Researcher: The target is the peptidoglycan-binding protein LysM from Chryseobacterium, possibly just one domain of it: MKQFLLTALALVAFATSKAQQVKLNVILKPIQTLVVNDEQKTVNLEYSTTNDYLNGVGKTNQDHLTIYSTGGFQVKVKANNANMQLAGKTMAVNTVKLTASAGSQALSNASYQSDLSLTASETTLVSSSNGAVNKNVSVKYQGAGANAYIDNYVPNQNPSTYTADLVYSIVSA

The starting binder is a nanobody: QVQLQESGGGLVQAGGSLRLSCAASGSTSNIDEMGWYRQAPGKQREFVAISTKTGDSDAGSVKGRFTISRDNAKNTVYLQMNSLEPEDTAVYYCNVFVEKRDYWGQGTQVTVSA

This is the structural model for those sequences.
Amino acid sequence: MKQFLLTALALVAFATSKAQQVKLNVILKPIQTLVVNDEQKTVNLEYSTTNDYLNGVGKTNQDHLTIYSTGGFQVKVKANNANMQLAGKTMAVNTVKLTASAGSQALSNASYQSDLSLTASETTLVSSSNGAVNKNVSVKYQGAGANAYIDNYVPNQNPSTYTADLVYSIVSA
Amino acid sequence: QVQLQESGGGLVQAGGSLRLSCAASGSTSNIDEMGWYRQAPGKQREFVAISTKTGDSDAGSVKGRFTISRDNAKNTVYLQMNSLEPEDTAVYYCNVFVEKRDYWGQGTQVTVSA
């Protein structure tokens, strides 16, 4: 009789149940958007005085760029050509320098270049390890001083205008 | 012409504070921007803070520790630097933009020891 109770306990089967599963996928796609301020799509550096030629001419553009990015990014800038042309004269784009700074809606953790020379190749102006939701960057444009442009005036063309097209781009980093 | 006089740099221990000043003199009747930049050894000059007619902004890496302020009557910009860390060691430059001219100070050394 005592061993019959131990045998009855040994016959207790363990049942397992199978859990039901649903696979959840959250699918994230990248977004990088860069917008240049519509009021600032033309930048004029006008040289009209002896002091302008000696000391250079600059222009500050508050909130020049607006950025939306999923994750870290780089903002790059280039000119369409290494030289601007007018009537057989040339002006190198690398005589123009850009300085970036925080805009009114500042990036949370960004590196900003100062005195960045324009080139015909992409150069990083701003980098961030974090994403951005409609954050701004201000950009200052600075033309050369030291009378660097003194021989760029074209006779019978008043004003003598040198033009570069700048391309701003954003890439995931 | 505009002349810039920077002051307030020096040696401080980590966790300490400094206040930088930059006084602009000369042709200062319409200052558009005043700001602070810094350059650590072997690095490029980087943005720290700026004061414009539309408001003040700073680099995210210094947010909450550094505060820019401006006294327009004295044409002077300040940088209050709190909770300083060795990574803040650099030459700090004042920058002023007036109409179409960019002016840079000679720099003031800030050294933060561990």
């Amino acid at each position: 009789m005592k061993q019959f109770l131990l045998t009855a306990l040994a016959l207790v089967a363990f049942a397992t149940s199978k859990a039901q599963q649903v696979k959840l996928n959250v699918i994230l796609k990248p977004i990088q958007t860069l917008v240049v301020n519509d009021e600032q799509k033309t930048v004029n550096l006008e040289y009209s005085t002896t002091n302008d030629y000696l000391n250079g001419v600059g222009k500050t553009n508050q909130d020049h760029l607006t950025i939306y990015s999923t994750g870290g990014f780089q903002v790059k800038v280039k000119a369409n050509n290494a030289n601007m042309q007018l009537a057989g004269k040339t002006m190198a784009v690398n005589t123009v320098k850009l300085t970036a700074s925080a805009g009114s809606q500042a990036l949370s953790n960004a590196s900003y270049q100062s005195d960045l020379s324009l080139t015909a190749s992409e150069t990083t102006l701003v980098s961030s390890s974090n994403g951005a939701v409609n954050k701004n960057v201000s950009v200052k444009y600075q033309g050369a001083g030291a009378n660097a442009y003194i021989d760029n005036y074209v006779p019978n063309q008043n004003p003598s205008t040198y033009t570069a097209d700048l391309v701003y781009s954003i890439v995931s980093a | 012409q505009v002349q810039l006089q920077e002051s307030g740099g020096g040696l401080v221990q980590a966790g300490g504070s400094l206040r930088l000043s930059c006084a602009a003199s000369g042709s200062t009747s319409n200052i558009d921007e005043m700001g602070w930049y810094r350059q650590a050894p072997g690095k490029q000059r980087e943005f720290v803070a700026i004061s414009t007619k539309t408001g003040d902004s700073d680099a995210g890496s210094v947010k909450g520790r550094f505060t820019i302020s401006r006294d327009n009557a004295k044409n002077t910009v300040y940088l209050q630097m709190n909770s300083l860390e060795p990574e803040d060691t650099a030459v700090y430059y004042c920058n002023v933009f007036v109409e179409k001219r960019d002016y840079w100070g000679q720099g003031t050394q800030v050294t933060v020891s561990a």

How does it sit?

Modeller: Every structure and binding change here is a computational prediction, not an observation. Numbering runs sequentially along each chain, without an antibody scheme.

In the binder's CDR3, Lys100 and Arg101 form salt bridges with the target's helical Asp52, Phe97 lies across target strand residues Gly58 to Thr60 and Lys140, and Asn95 and Asp102 also engage Lys140. Glu33 in CDR1 meets the target's Thr60, and Ser57 in CDR2 its Ala102 and Gly103. From the framework, Tyr37 and Phe47 add packing, while Arg45 pairs with the target's Asp115. Each trial alters the best design so far, called the reference, and is compared with it.

Researcher: Is E33D a swap I'd regret ordering?

Modeller: Probably; predicted binding gets far worse. Glu33 rests against the target's Thr60, but with aspartate no reliable binding mode emerges. The charge is unchanged, so the lost reach may be what matters.

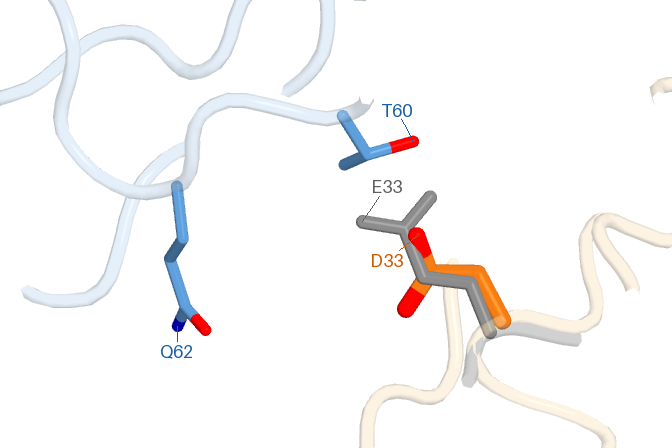
E33D near target Thr60 and Gln62, with the old side chain gray, the new one orange and target residues blue. The close-ups each come from a single predicted structure, whose polar contacts are dashed; the text counts only contacts that most of the models share.

Researcher: Where does T28V/S57W stand relative to the reference?

Modeller: Ahead in predicted binding, so it becomes the reference. Trp57 gives up serine's hydrogen bond to the target's Gly103 backbone but spreads its ring over Ala102, Gly103 and Ser104. The binder's Thr54 also gains a hydrogen bond to target Gln62. Position 28 in CDR1 makes no lasting contact either way, which points toward the tryptophan, though the swaps aren't separated.

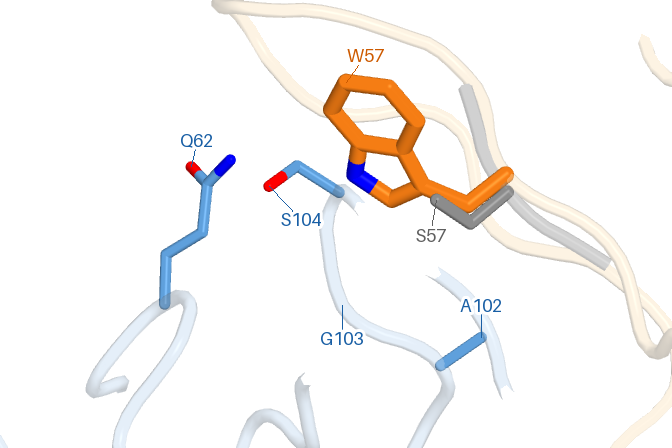
S57W beside target Gln62, Ala102, Gly103 and Ser104.

Researcher: What's your verdict on D102N: help, hindrance or neither?

Modeller: A predicted hindrance. Asp102 forms a salt bridge with the target's Lys140 and touches Gln142. The binder now docks differently, with Asn102 hydrogen-bonding to target Gln74 and the Ser172 backbone. The salt bridge seems worth having despite the like charge of the target's nearby Asp115.

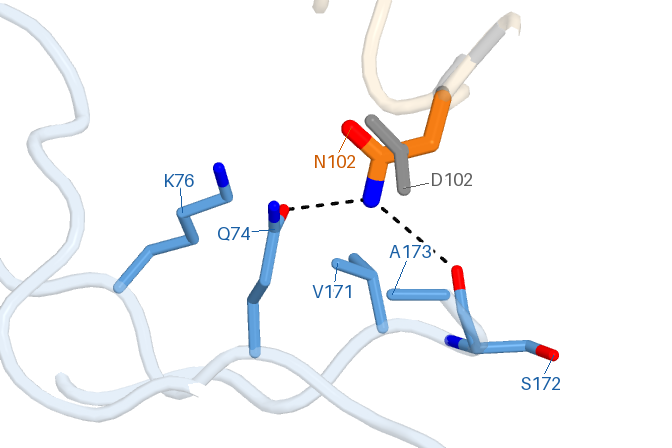
D102N near target Gln74, Ser172 and Ala173, with the earlier binder laid onto the variant's pose.

Researcher: Would I regret ordering T54V/D102E?

Modeller: Probably; expected binding falls sharply, and the model can't place the binder with confidence. Valine lacks the hydroxyl Thr54 offers the target's Gln62, while glutamate keeps the charge facing Lys140 but lengthens its arm. Either could be responsible.

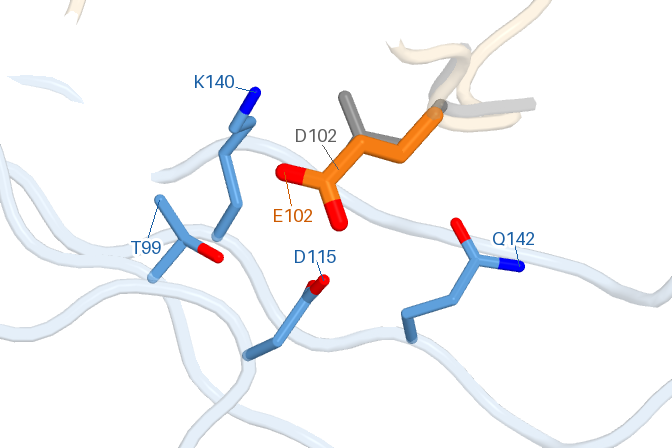
D102E laid onto the earlier pose, near target Asp115, Lys140 and Gln142.

Researcher: Where does G55M/W57Q stand?

Modeller: Far ahead in the predictions, and both swaps carry forward. Gly55 in CDR2 had no stable contact, whereas methionine's flexible chain lies on the target's Gln62, Gly103 and Ser104. Gln57 touches target Ala102 and Ala106 and hydrogen-bonds to the Ser104 backbone, and the binder's Thr52 gains a hydrogen bond to Gln62. The pair appears to divide the work, one covering the loop and the other bonding to it.

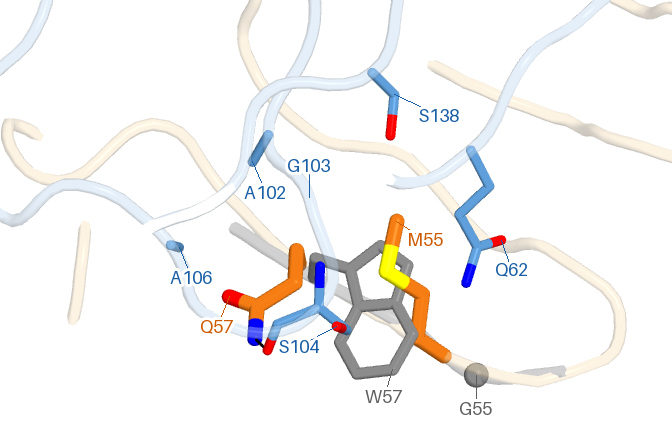
G55M/W57Q among target Gln62, Ala102, Gly103, Ser104 and Ala106.

Researcher: And your verdict on D102N in this new reference?

Modeller: A large hindrance to predicted binding. The salt bridge to the target's Lys140 goes, and the binder again shifts, putting Asn102 by target Gln74, Ser172 and Ala173. Since asparagine is about aspartate's size, the charge probably helps hold the binder in place.

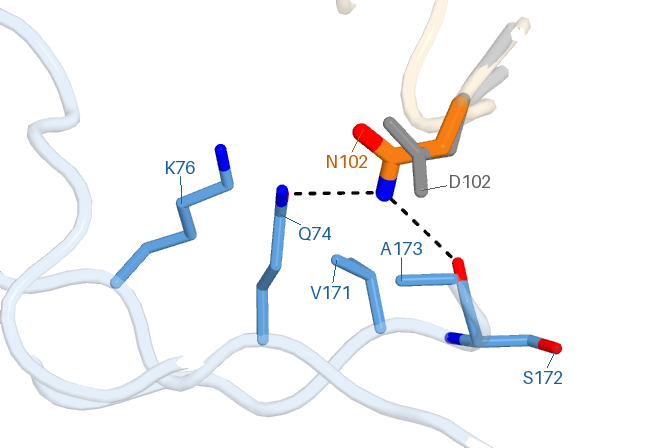
D102N by target Gln74, Ser172 and Ala173, with the earlier binder superposed on the variant's pose.

Researcher: Is Q57L one I'd regret?

Modeller: Probably; modelled binding is much weaker. Leucine touches the target's Ala102, Gly103 and Ser104, but its side chain can't replace glutamine's hydrogen bond. The binder's Thr52 and Thr54 both lose their bonds to target Gln62, and Met55 leaves Gly103. New contacts from binder Gln1 to target Asn55 and binder Trp104 to target Ser114 don't compensate. Glutamine may help organize the surrounding CDR2 contacts.

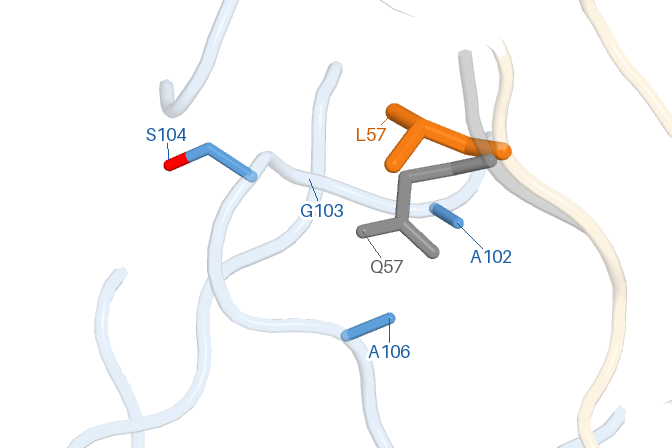
Q57L against target Ala102, Gly103, Ser104 and Ala106.

Researcher: How does K100G compare with the reference?

Modeller: Far behind in predicted binding, with no dependable pose. Lys100 pairs with the target's Asp52, leans on Val57 and makes a backbone-to-backbone hydrogen bond with Gly58. Glycine removes the side-chain contacts, and its flexibility may loosen the backbone pairing too.

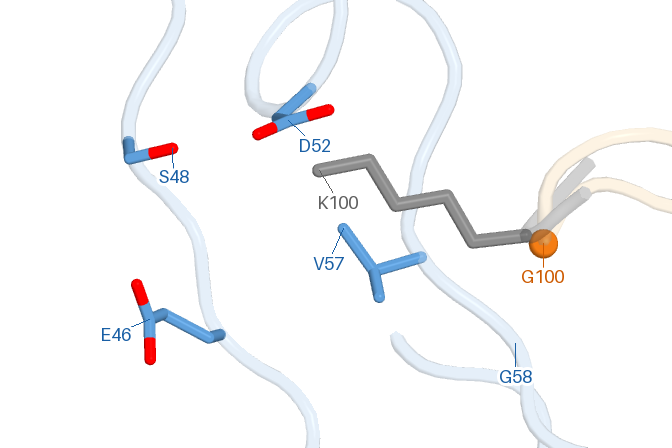
K100G laid onto the earlier pose, near target Asp52, Val57 and Gly58.

Researcher: Does I50R/Q57G help, hinder or neither?

Modeller: It's predicted to hinder greatly, leaving the placement uncertain. Ile50 in CDR2 only grazes the target's Ser101 and Ala102, and arginine brings length and charge to that uncharged spot. Glycine meanwhile removes the side chain that bonds to target Ser104. I can't divide the blame.

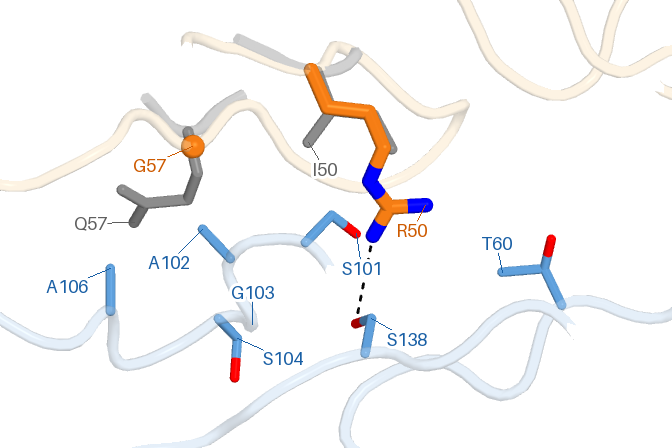
I50R/Q57G near target Ser101, Ala102, Ser104 and Ala106.

Researcher: Would I regret I50V/D58N?

Modeller: Probably; computed binding gets worse. The smaller Val50 loses a faint touch on the target's Ser101, while position 58 in CDR2 brushes target Ala102 with or without its charge. The binder's Arg45 even gains a backbone hydrogen bond with target Ser114. These contacts don't really explain the decline.

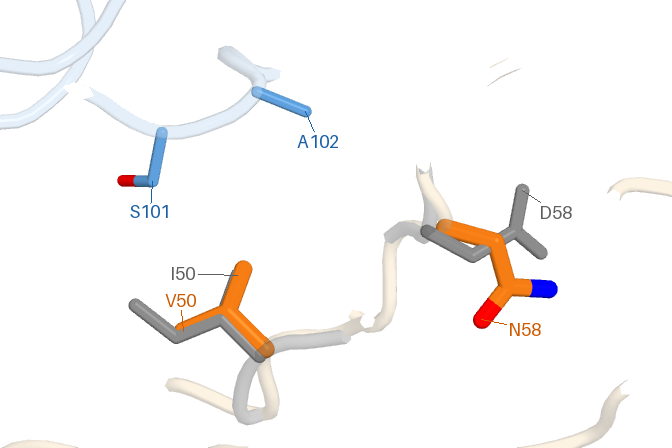
I50V/D58N beside target Ser101 and Ala102.

Researcher: Where does M55L/R101H stand?

Modeller: Behind the reference, by prediction. Leu55 keeps the target's Gln62 and Ser104 but misses Gly103. Arg101 had the salt bridge to target Asp52 and hydrogen bonds to the Asn51 and Gly56 backbones; the shorter histidine bonds to Asn51 and Asp52 and still touches Asn55. Elsewhere the binder's Glu33, Arg45 and Gln57 gain hydrogen bonds, while Thr52 loses its own and Gln57 and Phe97 shed some packing. With so many shifts, neither swap stands out as the cause.

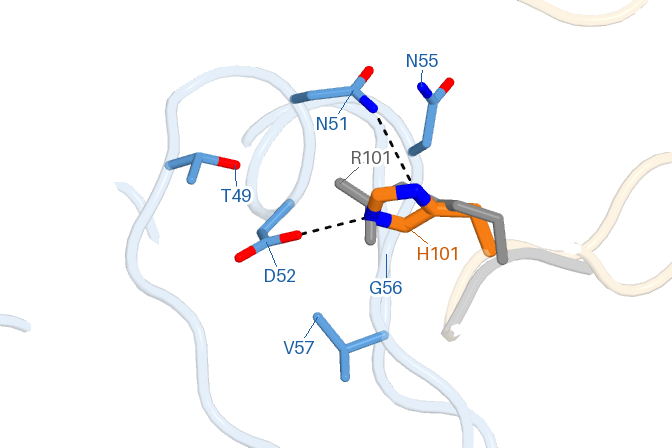
R101H near target Asn51, Asp52, Asn55 and Gly56.

Researcher: Your verdict on E33K/F97Y?

Modeller: A major predicted hindrance, without a credible pose. Lysine reverses the charge beside the target's Thr60. Tyrosine adds a hydroxyl to a ring already lying against target Gly58, Lys59, Thr60 and Lys140. Repulsion from those lysines or crowding could each contribute.

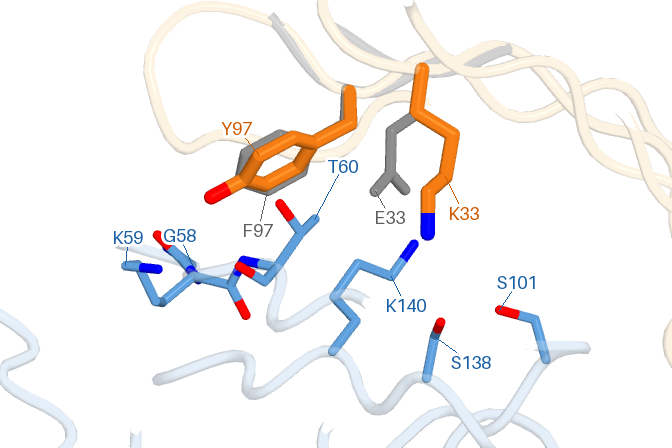
E33K/F97Y laid onto the earlier pose, near target Gly58, Lys59, Thr60 and Lys140.

Researcher: Is Q57R/K100Y something I'd regret ordering?

Modeller: Probably; expected binding is far worse, and the model finds no convincing arrangement. Arginine puts a longer, charged group where Gln57 meets the target's Ser104, and tyrosine can't reproduce Lys100's salt bridge to target Asp52. Both positions have already fared badly when changed alone in this reference, so either might suffice.

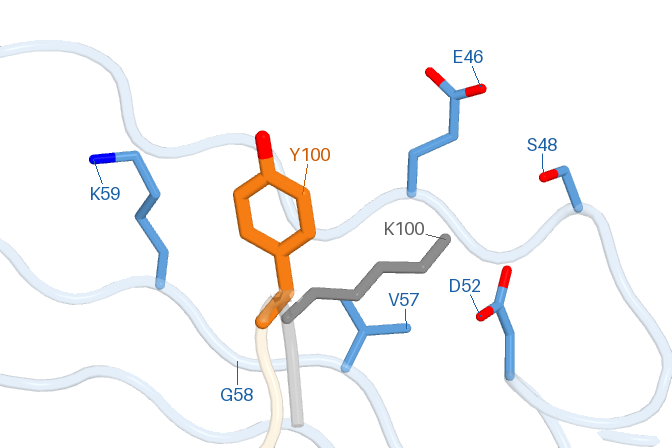
K100Y laid onto the earlier pose, near target Asp52, Val57 and Gly58.

Researcher: Where does R101W stand?

Modeller: Far behind in modelled binding. Tryptophan lies on the target's Asn51 and Asn55 and hydrogen-bonds to Asp52, but arginine's salt bridge, packing on Asp52 and bonds to the backbone are gone. The binder's Gln57 also loses target Ala106, and Phe97 loses target Lys59. The bulky double ring may nudge the whole binder out of position.

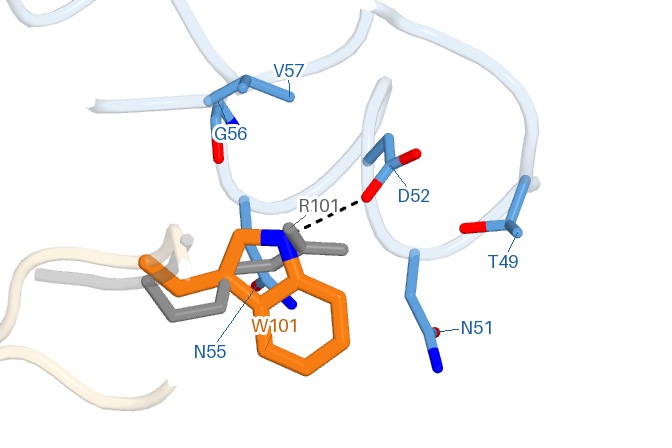
R101W near target Asn51, Asp52, Asn55 and Gly56.

Researcher: Is E33N/M55L a help, a hindrance or neither?

Modeller: A severe hindrance in the predictions, with no trustworthy pose. Asparagine shortens and neutralizes the side chain at the target's Thr60, and branched leucine replaces methionine over target Gln62, Gly103 and Ser104. M55L still allowed docking alongside R101H, whereas E33D alone disrupted it, so I suspect position 33.

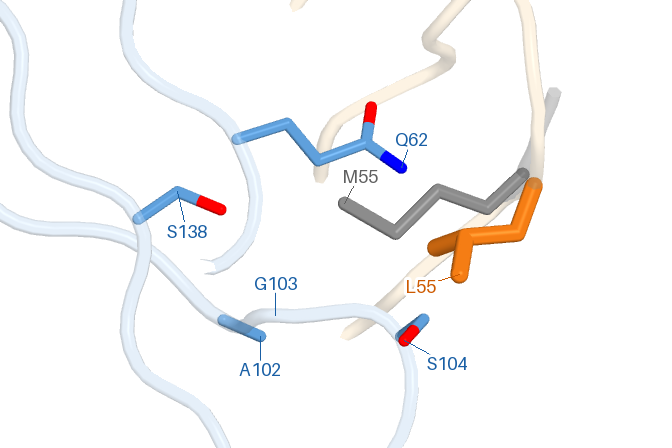
M55L laid onto the earlier pose, near target Gln62, Gly103 and Ser104.

Researcher: Would I regret ordering R101Y?

Modeller: No, predicted binding improves, and it becomes the reference. Tyrosine also gives up arginine's salt bridge and bonds to the target backbone, but keeps the packing on target Asn51, Asp52 and Asn55 and hydrogen-bonds to Asp52. Positive charge is evidently dispensable here. A single ring tipped with a hydroxyl may simply fit this helix better, though the contacts only partly explain its large advantage over tryptophan.

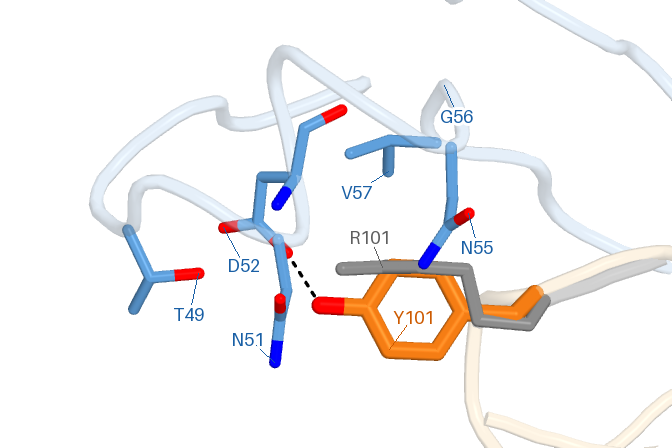
R101Y near target Asn51, Asp52, Asn55 and Gly56.

Researcher: Which design comes out best overall?

Modeller: The one carrying T28V/G55M/S57Q/R101Y, with a confidently modelled interface and far better predicted binding than the start: QVQLQESGGGLVQAGGSLRLSCAASGSVSNIDEMGWYRQAPGKQREFVAISTKTMDQDAGSVKGRFTISRDNAKNTVYLQMNSLEPEDTAVYYCNVFVEKYDYWGQGTQVTVSA

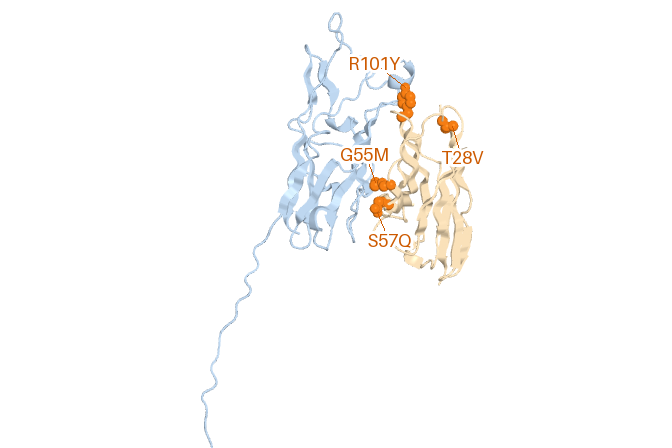
The whole final complex, with the target pale blue, the binder pale orange and side chains that differ from the start as orange spheres.

Researcher: So what does this target want from a binder?

Modeller: In CDR3, the predictions favor a charge pair on either side of position 101: Lys100 with the target's Asp52, and Asp102 with its Lys140. Between them, tyrosine suits the target's helix best. Phe97 and Asn95 stay against the target's strands, with full-length Glu33 at its Thr60.

In CDR2, they favor flexible, hydrophobic Met55 together with hydrogen-bonding Gln57 on the target's loop around Ser104, and the hydroxyls of Thr52 and Thr54 at its Gln62. Framework Tyr37, Arg45 and Phe47 remain in contact, though no trial varies them, and Val28 has no demonstrated role.

They argue against shortening Glu33, neutralizing Asp102, stripping Lys100 to glycine, or placing leucine at 57 or tryptophan at 101. The other unfavorable swaps appear only in pairs, so the case against each is less certain.